Nanobody mutations against a nuclear transport factor 2 family protein

The surface that the binder covers is a mixed one: a helix face with acidic, aromatic and small residues, a loop rich in glycine and proline, and a few nonpolar side chains on neighboring strands. It belongs to a nuclear transport factor 2 family protein from Oceanospirillales, and the sequence shown may be one domain of it. The binder is a nanobody. Structures and binding changes alike are computed with a structure prediction model; nothing here is measured in the lab.

Target sequence: MTSIENAVNNLQVLCRAGNVDKLQAECFTPQAMICGEGAPGIASGEATIREVLGYVLEATPNLSISITQAQEITPSVVSTWLQWSCPSDEGPIEFRSLAVWKKVDETWKIVSDMYGLGRF

Starting nanobody sequence: QVQLVESGGGLVQAGGSLRLSCAASGSISSLSRTGWYRQAPGKQRELVAAIFSTGRKKYADSVKGRFTISRDNAKNTVYLQMNSLKPGDTAVYYCNLDQLGVGGSEDYWGQGTQVTVSS

Here is the predicted structure of the unmutated complex.
Amino acid sequence: MTSIENAVNNLQVLCRAGNVDKLQAECFTPQAMICGEGAPGIASGEATIREVLGYVLEATPNLSISITQAQEITPSVVSTWLQWSCPSDEGPIEFRSLAVWKKVDETWKIVSDMYGLGRF
Amino acid sequence: QVQLVESGGGLVQAGGSLRLSCAASGSISSLSRTGWYRQAPGKQRELVAAIFSTGRKKYADSVKGRFTISRDNAKNTVYLQMNSLKPGDTAVYYCNLDQLGVGGSEDYWGQGTQVTVSS
């Protein structure tokens, strides 16, 4: 079993690489949903998710991601409370999320993510 | 629907300063970037500075160290402080908001404000 720690590390690597299509294909299910603090609604559908990911990678390059807590819901479903950090000239830009992951073909992919600004 | 109102342009001597303001009204997405573009006669519009809803800032190389972009969230206003102005900064400055709204990408522009830097 690929550990959830490895999946989060791969998410970080792909975010840093900046390839939206590869990030989406490897880390998110086709049915993924994302909502952020102050967003106009729950983003769903592959094209909409691609736009959200594109914005995040442009707005917060060089992301670091760490697991604050993880919870196994079932052997194939895990939730993670993630701390995200982007360096900037005025100090790190930080946001946090709850991501729900599903095991797909021996890899973990995000099915839902909700995020807001700040630290845990 | 978002409306953008620029202010603060004008005539200033080289070496002087101006502060541009861009007040936004309407619903602003947390997936947004607000900034300033400029266009001189006969030239293409170019990015000057932008601030993302996350607080990250970007600047054109030609203005780094002289211009500062900032945001007052309480007033929904973005400022461009322009110091050490040069004649080459003469242009119409446009406020721009690019955001992901309910129906997808949304792009809003102000009417523009003239900045003229005399030698």

Both chains are numbered sequentially. On the target, the helix contributes T48, E51, V52, Y55, E58 and A59, the loops E37 to I42, P61 and E90, and the strands I93, Y115 and L117. In the starting nanobody, CDR1 places S30 on the E37–A39 loop, L31 on Y55, and R33 in a salt bridge with E58. CDR2 lays F52 over Y55, E58 and A59, while K57 pairs with E90. CDR3 sets L100 against E51 and V52. Each trial is compared with the current lead, at first this starting design. Mutations are carried forward only when predicted affinity increases.

Trial 1. The mutations are S32→A in CDR1, S53→P in CDR2 and V102→D in CDR3. S32 and S53 both hydrogen-bond to the target's Y55 through their backbones, S53 also through its side chain, and V102 grazes P40. Predicted affinity decreases sharply, and the current lead stays. The model finds no reliable placement for the altered binder, so new contacts cannot be read. Proline cannot replace the side-chain hydrogen bond of S53, which may contribute, but three mutations arrive together.

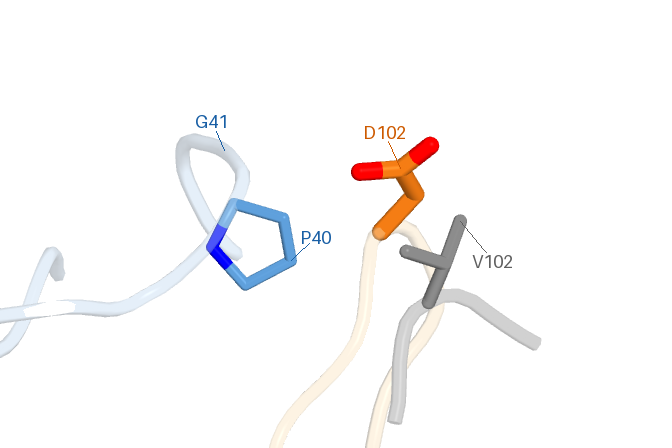
Close-up of V102→D near target residues P40 and G41, with the old side chain in gray, the new one in orange and the target's residues in blue. Throughout, dashed lines are the polar contacts of just the one model drawn; a bond that most other predictions lack is treated as absent in the text.

Trial 2. S53→N in CDR2 is paired with L100→T in CDR3. S53 bonds to the target's Y55 through backbone and side chain, and L100 lies against E51 and V52. Predicted affinity is essentially unchanged, so neither mutation is kept. N53 retains only the backbone bond, and T100 touches E51 but no longer V52. A new backbone hydrogen bond from S105 to E51 may offset these losses.

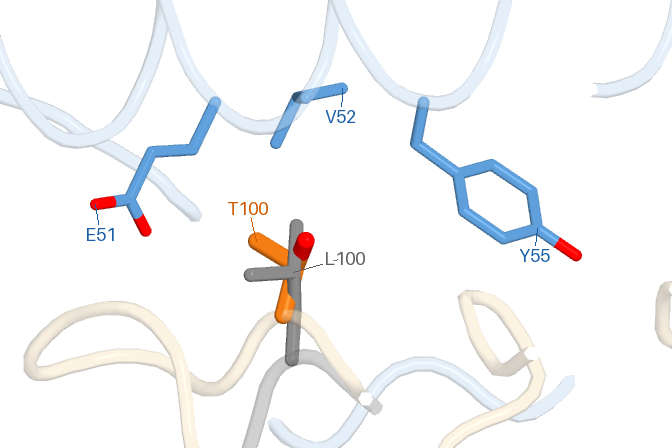
Close-up of L100→T beside target residues E51, V52 and Y55.

Trial 3. I28→L and F52→Y are made in CDR1 and CDR2. I28 only brushes the target's G38, whereas F52 covers Y55, E58 and A59. Predicted affinity decreases, and the current lead is retained. Y52 keeps all three of F52's contacts, but S30 loses hydrogen bonds to G38 and A39, and S105 loses its bond to E51. Tyrosine's added polar hydroxyl may suit this packed position less well, though I28→L could share the blame.

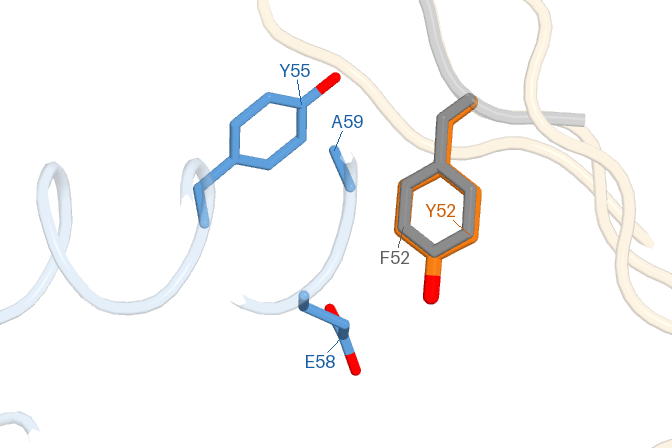
Close-up of F52→Y over target residues Y55, E58 and A59.

Trial 4. The mutations are R33→H in CDR1 and V102→A in CDR3. R33 forms a salt bridge with the target's E58, and V102 makes slight contact with P40. With both in place, predicted affinity decreases and the lead does not change. H33 turns to Y55 instead of E58. D98 and Q99 gain contacts with Y55, but F52 no longer rests against it. Histidine is shorter than arginine and only weakly basic, a likely reason for the missing salt bridge.

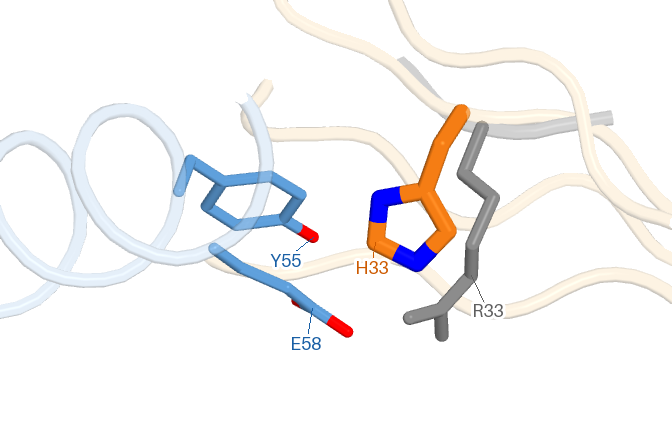
Close-up of R33→H near target residues Y55 and E58.

Trial 5. A single CDR2 mutation, R56→A, is tested. R56 hydrogen-bonds to the backbone of the target's E58 and lies along A59 and P61. Its removal costs the design: predicted affinity decreases, and R56 stays. A56 reaches only A59. Elsewhere L100 gains contact with Y55, while S30, S32 and S53 each lose a backbone hydrogen bond. Alanine is probably too small to span the surface that arginine covers, and it has no polar group to replace the lost bond.

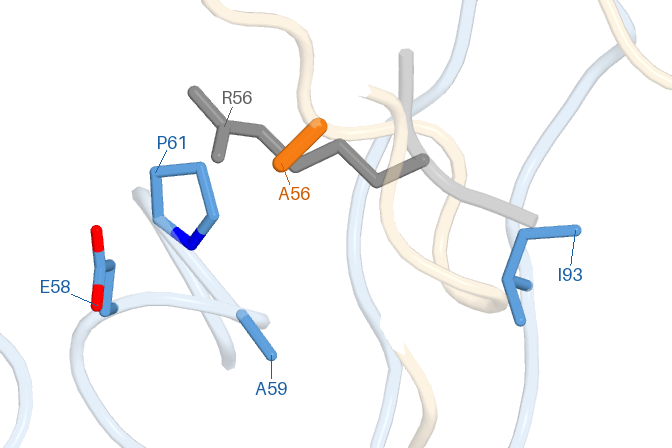
Close-up of R56→A near target residues E58, A59, P61 and I93.

Trial 6. F52→D in CDR2 comes with V102→D in CDR3. F52 spreads over the target's Y55, E58 and A59; V102 has a marginal contact with P40. There is a large decrease in predicted affinity, and both mutations are dropped. The model again gives no dependable placement. An acidic side chain at position 52 would replace a nonpolar aromatic one and face the like charge of E58, which probably hurts, although the share due to V102→D is unknown.

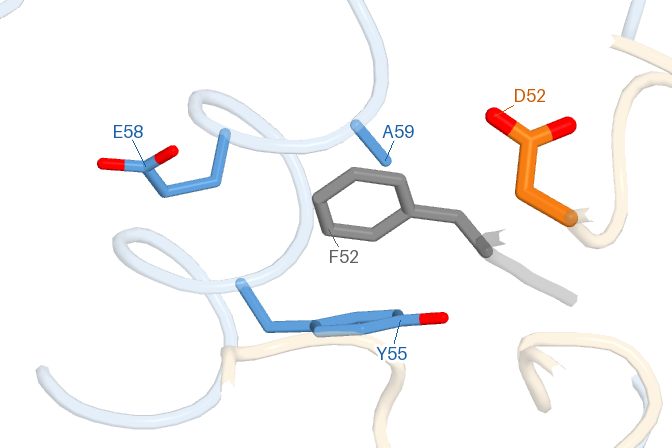
Close-up of F52→D near target residues Y55, E58 and A59.

Trial 7. T54→V changes one residue in CDR2, where T54 leans on the target's T60. Predicted affinity increases, and V54 joins the current lead. The new side chain rests on I93 and L117 instead, and R56 gains a hydrogen bond to the backbone of A59, while S53 loses its backbone bond to Y55. Valine is nonpolar where threonine carries a hydroxyl, so it likely suits these two nonpolar strand residues better.

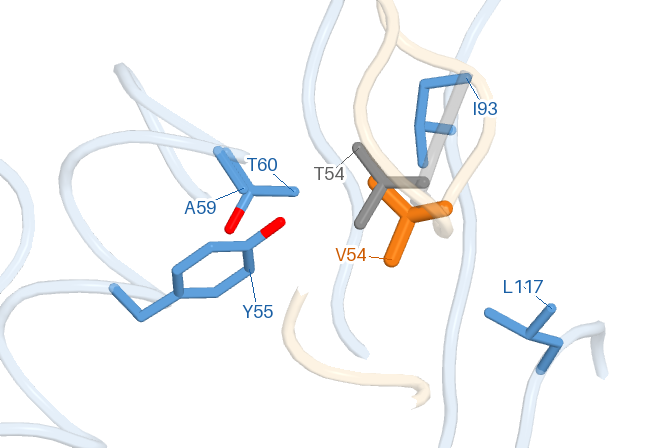
Close-up of T54→V near target residues Y55, A59, T60, I93 and L117.

Trial 8. G55→K places a long, charged side chain in CDR2, at a glycine that just meets the target's I93. Predicted affinity decreases, leaving the lead as it was. K55 finds no lasting contact with the target, and neighboring V54 gives up its contact with L117. A charged side chain gains little from nonpolar I93, and its bulk may disturb V54.

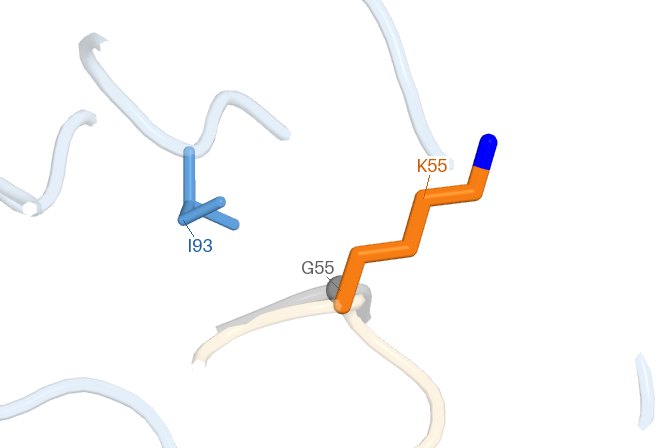
Close-up of G55→K near target residue I93.

Trial 9. S29→Y in CDR1 and L100→I in CDR3 are made together. S29 skims the target's G38 and P40, and L100 packs against E51 and V52. Predicted affinity increases, and both mutations enter the lead. Y29 now rests on P40, and I100 adds Y55 to the two contacts of L100. L31 also reaches Y115, R56 reaches I93, and K58 pairs with E58, while V54 loses L117. The larger aromatic surface of Y29 probably suits P40, but the two mutations' contributions cannot be separated.

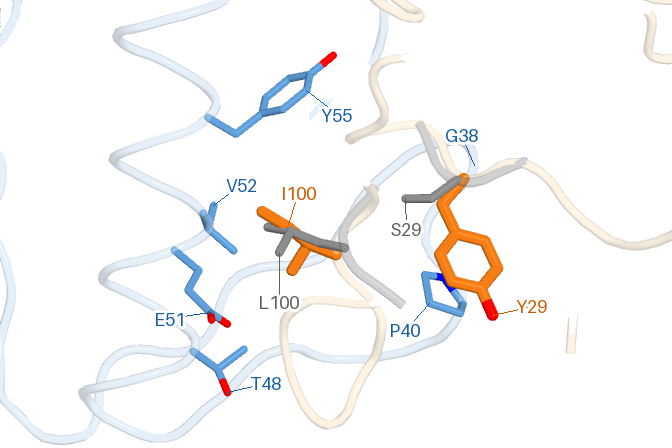
Close-up of S29→Y and L100→I near target residues G38, P40, T48, E51, V52 and Y55.

Trial 10. R33→K is tested alone in CDR1, where R33 holds a salt bridge with the target's E58. Predicted affinity barely moves, and R33 remains in the lead. K33 keeps the salt bridge and also packs against E58, though K57 loses its packing on E90. Lysine preserves the positive charge, which is likely what matters most here.

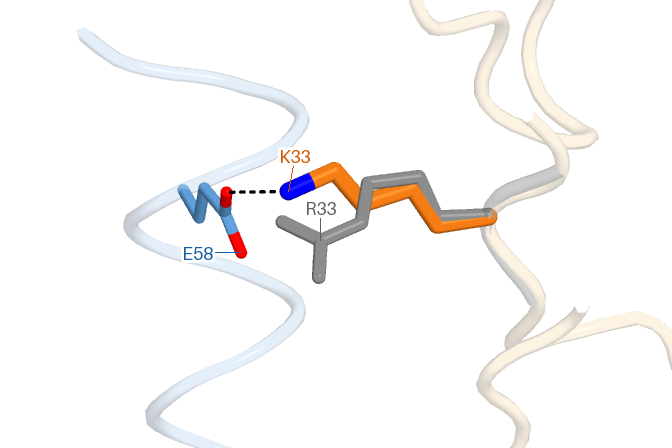
Close-up of R33→K near target residue E58.

Trial 11. D107→E alters the end of CDR3, at a residue with no lasting contact with the target. Predicted affinity stays about level, and the mutation is not carried forward. E107 makes no lasting contact either. The charge is the same and the site lies away from the target, so little change is to be expected.

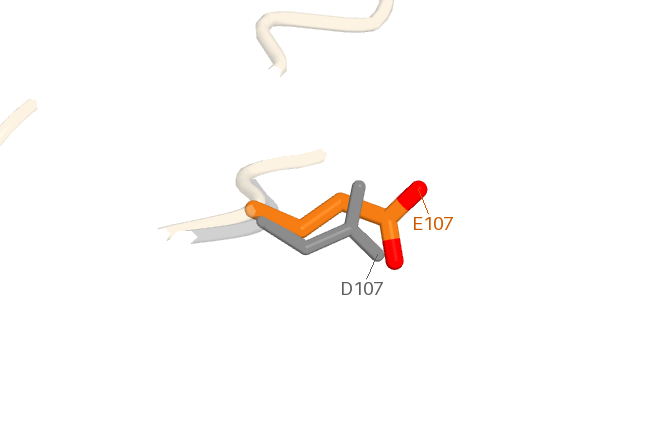
Close-up of D107→E, with no target residue close enough to be drawn.

Trial 12. F52→I and G55→N both fall in CDR2. F52 covers the target's Y55, E58 and A59, and G55 lightly meets E90. Predicted affinity decreases by a wide margin, so the lead stands. I52 merely skims E58 and A59 and misses Y55. N55 settles on I93 and V54 regains L117, but S30 loses hydrogen bonds to A39 and Y115, and L31 loses Y55. Isoleucine is nonpolar but smaller and not aromatic, which may explain the lost cover over Y55.

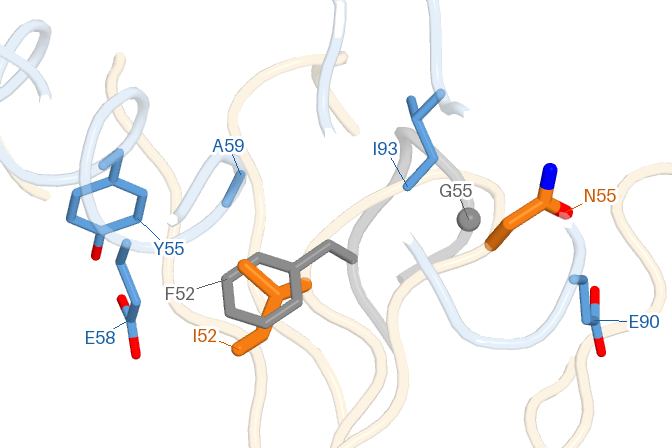
Close-up of F52→I and G55→N near target residues Y55, E58, A59, E90 and I93.

Trial 13. F52→K and R56→Q change two more CDR2 contacts. F52 lies over the target's Y55, E58 and A59, and R56 rests on P61 and I93. The result is a large decrease in predicted affinity, and neither mutation is kept. No trustworthy placement emerges, so the new contacts are unknown. Lysine lacks the aromatic surface of phenylalanine, a probable part of the loss, but R56→Q acts at the same time.

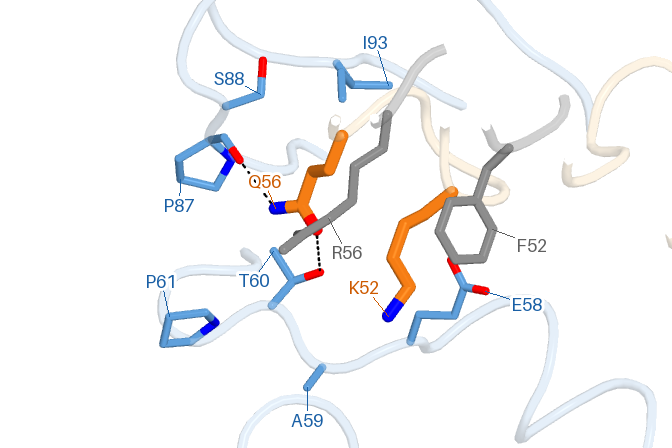
Close-up of F52→K and R56→Q near target residues E58, A59, T60, P61, P87, S88 and I93.

Trial 14. S32→L enlarges a CDR1 residue whose backbone hydrogen-bonds to the target's Y55. Predicted affinity decreases, and S32 is kept. L32 still makes that backbone bond, but S30 loses Y115, K57 loses its packing on E90, and I100 loses V52. Leucine's extra bulk may disturb the surrounding loops, although its own contact does not show why.

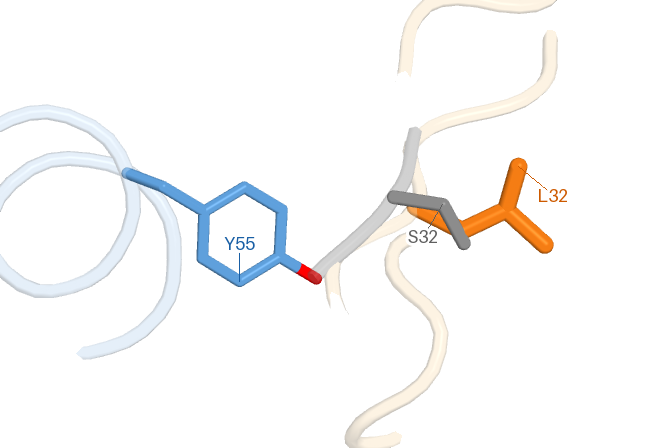
Close-up of S32→L near target residue Y55.

Trial 15. R33→H returns, this time alone and in the current lead, where R33 pairs with the target's E58. Predicted affinity decreases strongly, and R33 stays. H33 just touches Y55 and leaves E58 without this partner. S30 and L31 each lose a contact with Y115, and V102 loses G41. The loss of a dependable positive charge facing E58 is the likeliest cause.

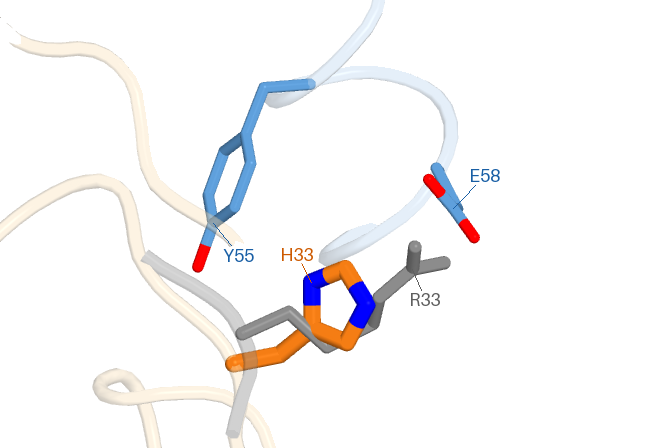
Close-up of R33→H near target residues Y55 and E58.

Trial 16. S32→K, G55→N and G103→S span all three CDRs. S32 holds its backbone hydrogen bond to the target's Y55, while G55 and G103 have faint contacts with E90 and T48. Predicted affinity decreases, and the lead is unchanged. All three positions keep their former contacts; the losses are S30's hydrogen bonds to A39 and Y115, and I100's packing on V52. The larger, charged K32 may disturb its neighbors, but the contacts do not single out any one mutation.

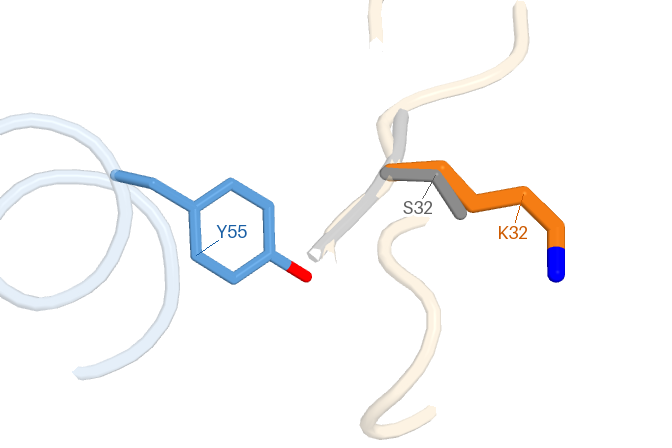
Close-up of S32→K near target residue Y55.

Trial 17. R33→K in CDR1 is combined with S53→G and K57→I in CDR2. R33 pairs with the target's E58, S53 hydrogen-bonds to Y55, and K57 both packs on and pairs with E90. Predicted affinity increases, and all three mutations are carried forward. K33 keeps its salt bridge, G53 bonds to Y55 through its backbone, and I57 still rests on E90 without the charge pairing. S30 and V54 gain contacts with Y55, while S30 loses A39. The added nonpolar contact from V54 may help, but the source of the gain is not isolated.

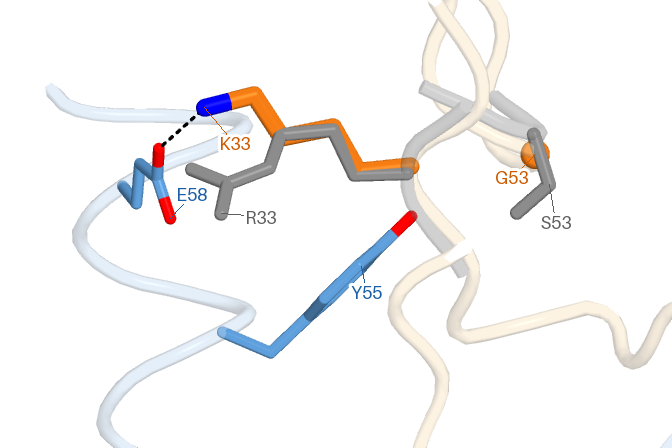
Close-up of R33→K and S53→G near target residues Y55 and E58.

Trial 18. Y29→I and L31→Y in CDR1 join I100→T in CDR3. Y29 rests on the target's P40, L31 on V52, Y55 and Y115, and I100 on E51, V52 and Y55. Predicted affinity decreases greatly, and the lead is kept. The binder shifts on the target: I29 has no lasting contact, Y31 moves to E37 and G38, and T100 keeps only E51. S30 loses its bonds to E37 and G38. Reduced nonpolar contact with V52 and Y55 probably contributes, though no single mutation can be blamed.

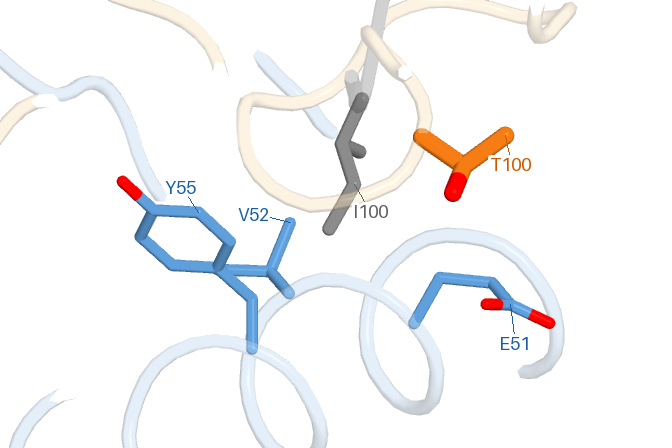
Close-up of I100→T near target residues E51, V52 and Y55.

The best design is therefore the lead set in trial 17. It carries S29→Y, R33→K, S53→G, T54→V, K57→I and L100→I, and its predicted affinity is far higher than that of the starting nanobody.

Final nanobody sequence: QVQLVESGGGLVQAGGSLRLSCAASGSIYSLSKTGWYRQAPGKQRELVAAIFGVGRIKYADSVKGRFTISRDNAKNTVYLQMNSLKPGDTAVYYCNLDQIGVGGSEDYWGQGTQVTVSS

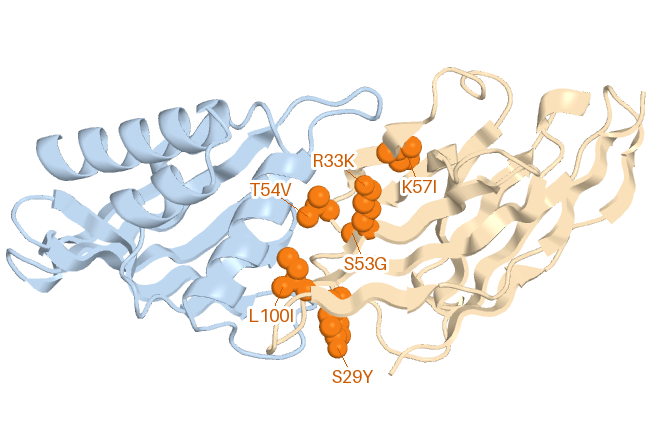
The whole final complex, with the target in pale blue, the binder in pale orange and the side chains that differ from the start as orange spheres.

The predictions favor a binder that covers the target's Y55 with nonpolar side chains and answers its acidic residues selectively. Position 52 appears to need phenylalanine: tyrosine, isoleucine, lysine and aspartate all accompany decreases, though always beside another mutation. Position 33 needs a dependable positive charge for E58; lysine serves about as well as arginine, and histidine does not. By contrast, the charge pairing with E90 seems dispensable, since I57 is part of an improved design.

Position 54 favors nonpolar valine, the clearest single gain. At position 56, arginine's reach matters, as alanine alone lowers predicted affinity. Isoleucine at 100 and tyrosine at 29 look favorable, but they arrive together, and threonine at 100 is tolerated in one combination. Leucine at 31 spans V52, Y55 and Y115, and its only replacement, tyrosine, comes in a failed combination.

Small residues suit positions 32 and 55, where leucine and lysine, respectively, are unfavorable even alone. S30, never mutated, holds the E37–G38 loop through hydrogen bonds that are worth preserving. Aspartate at 102 is best avoided near P40, with the caution that it was never tested alone. Changes away from the target, such as D107→E, promise little.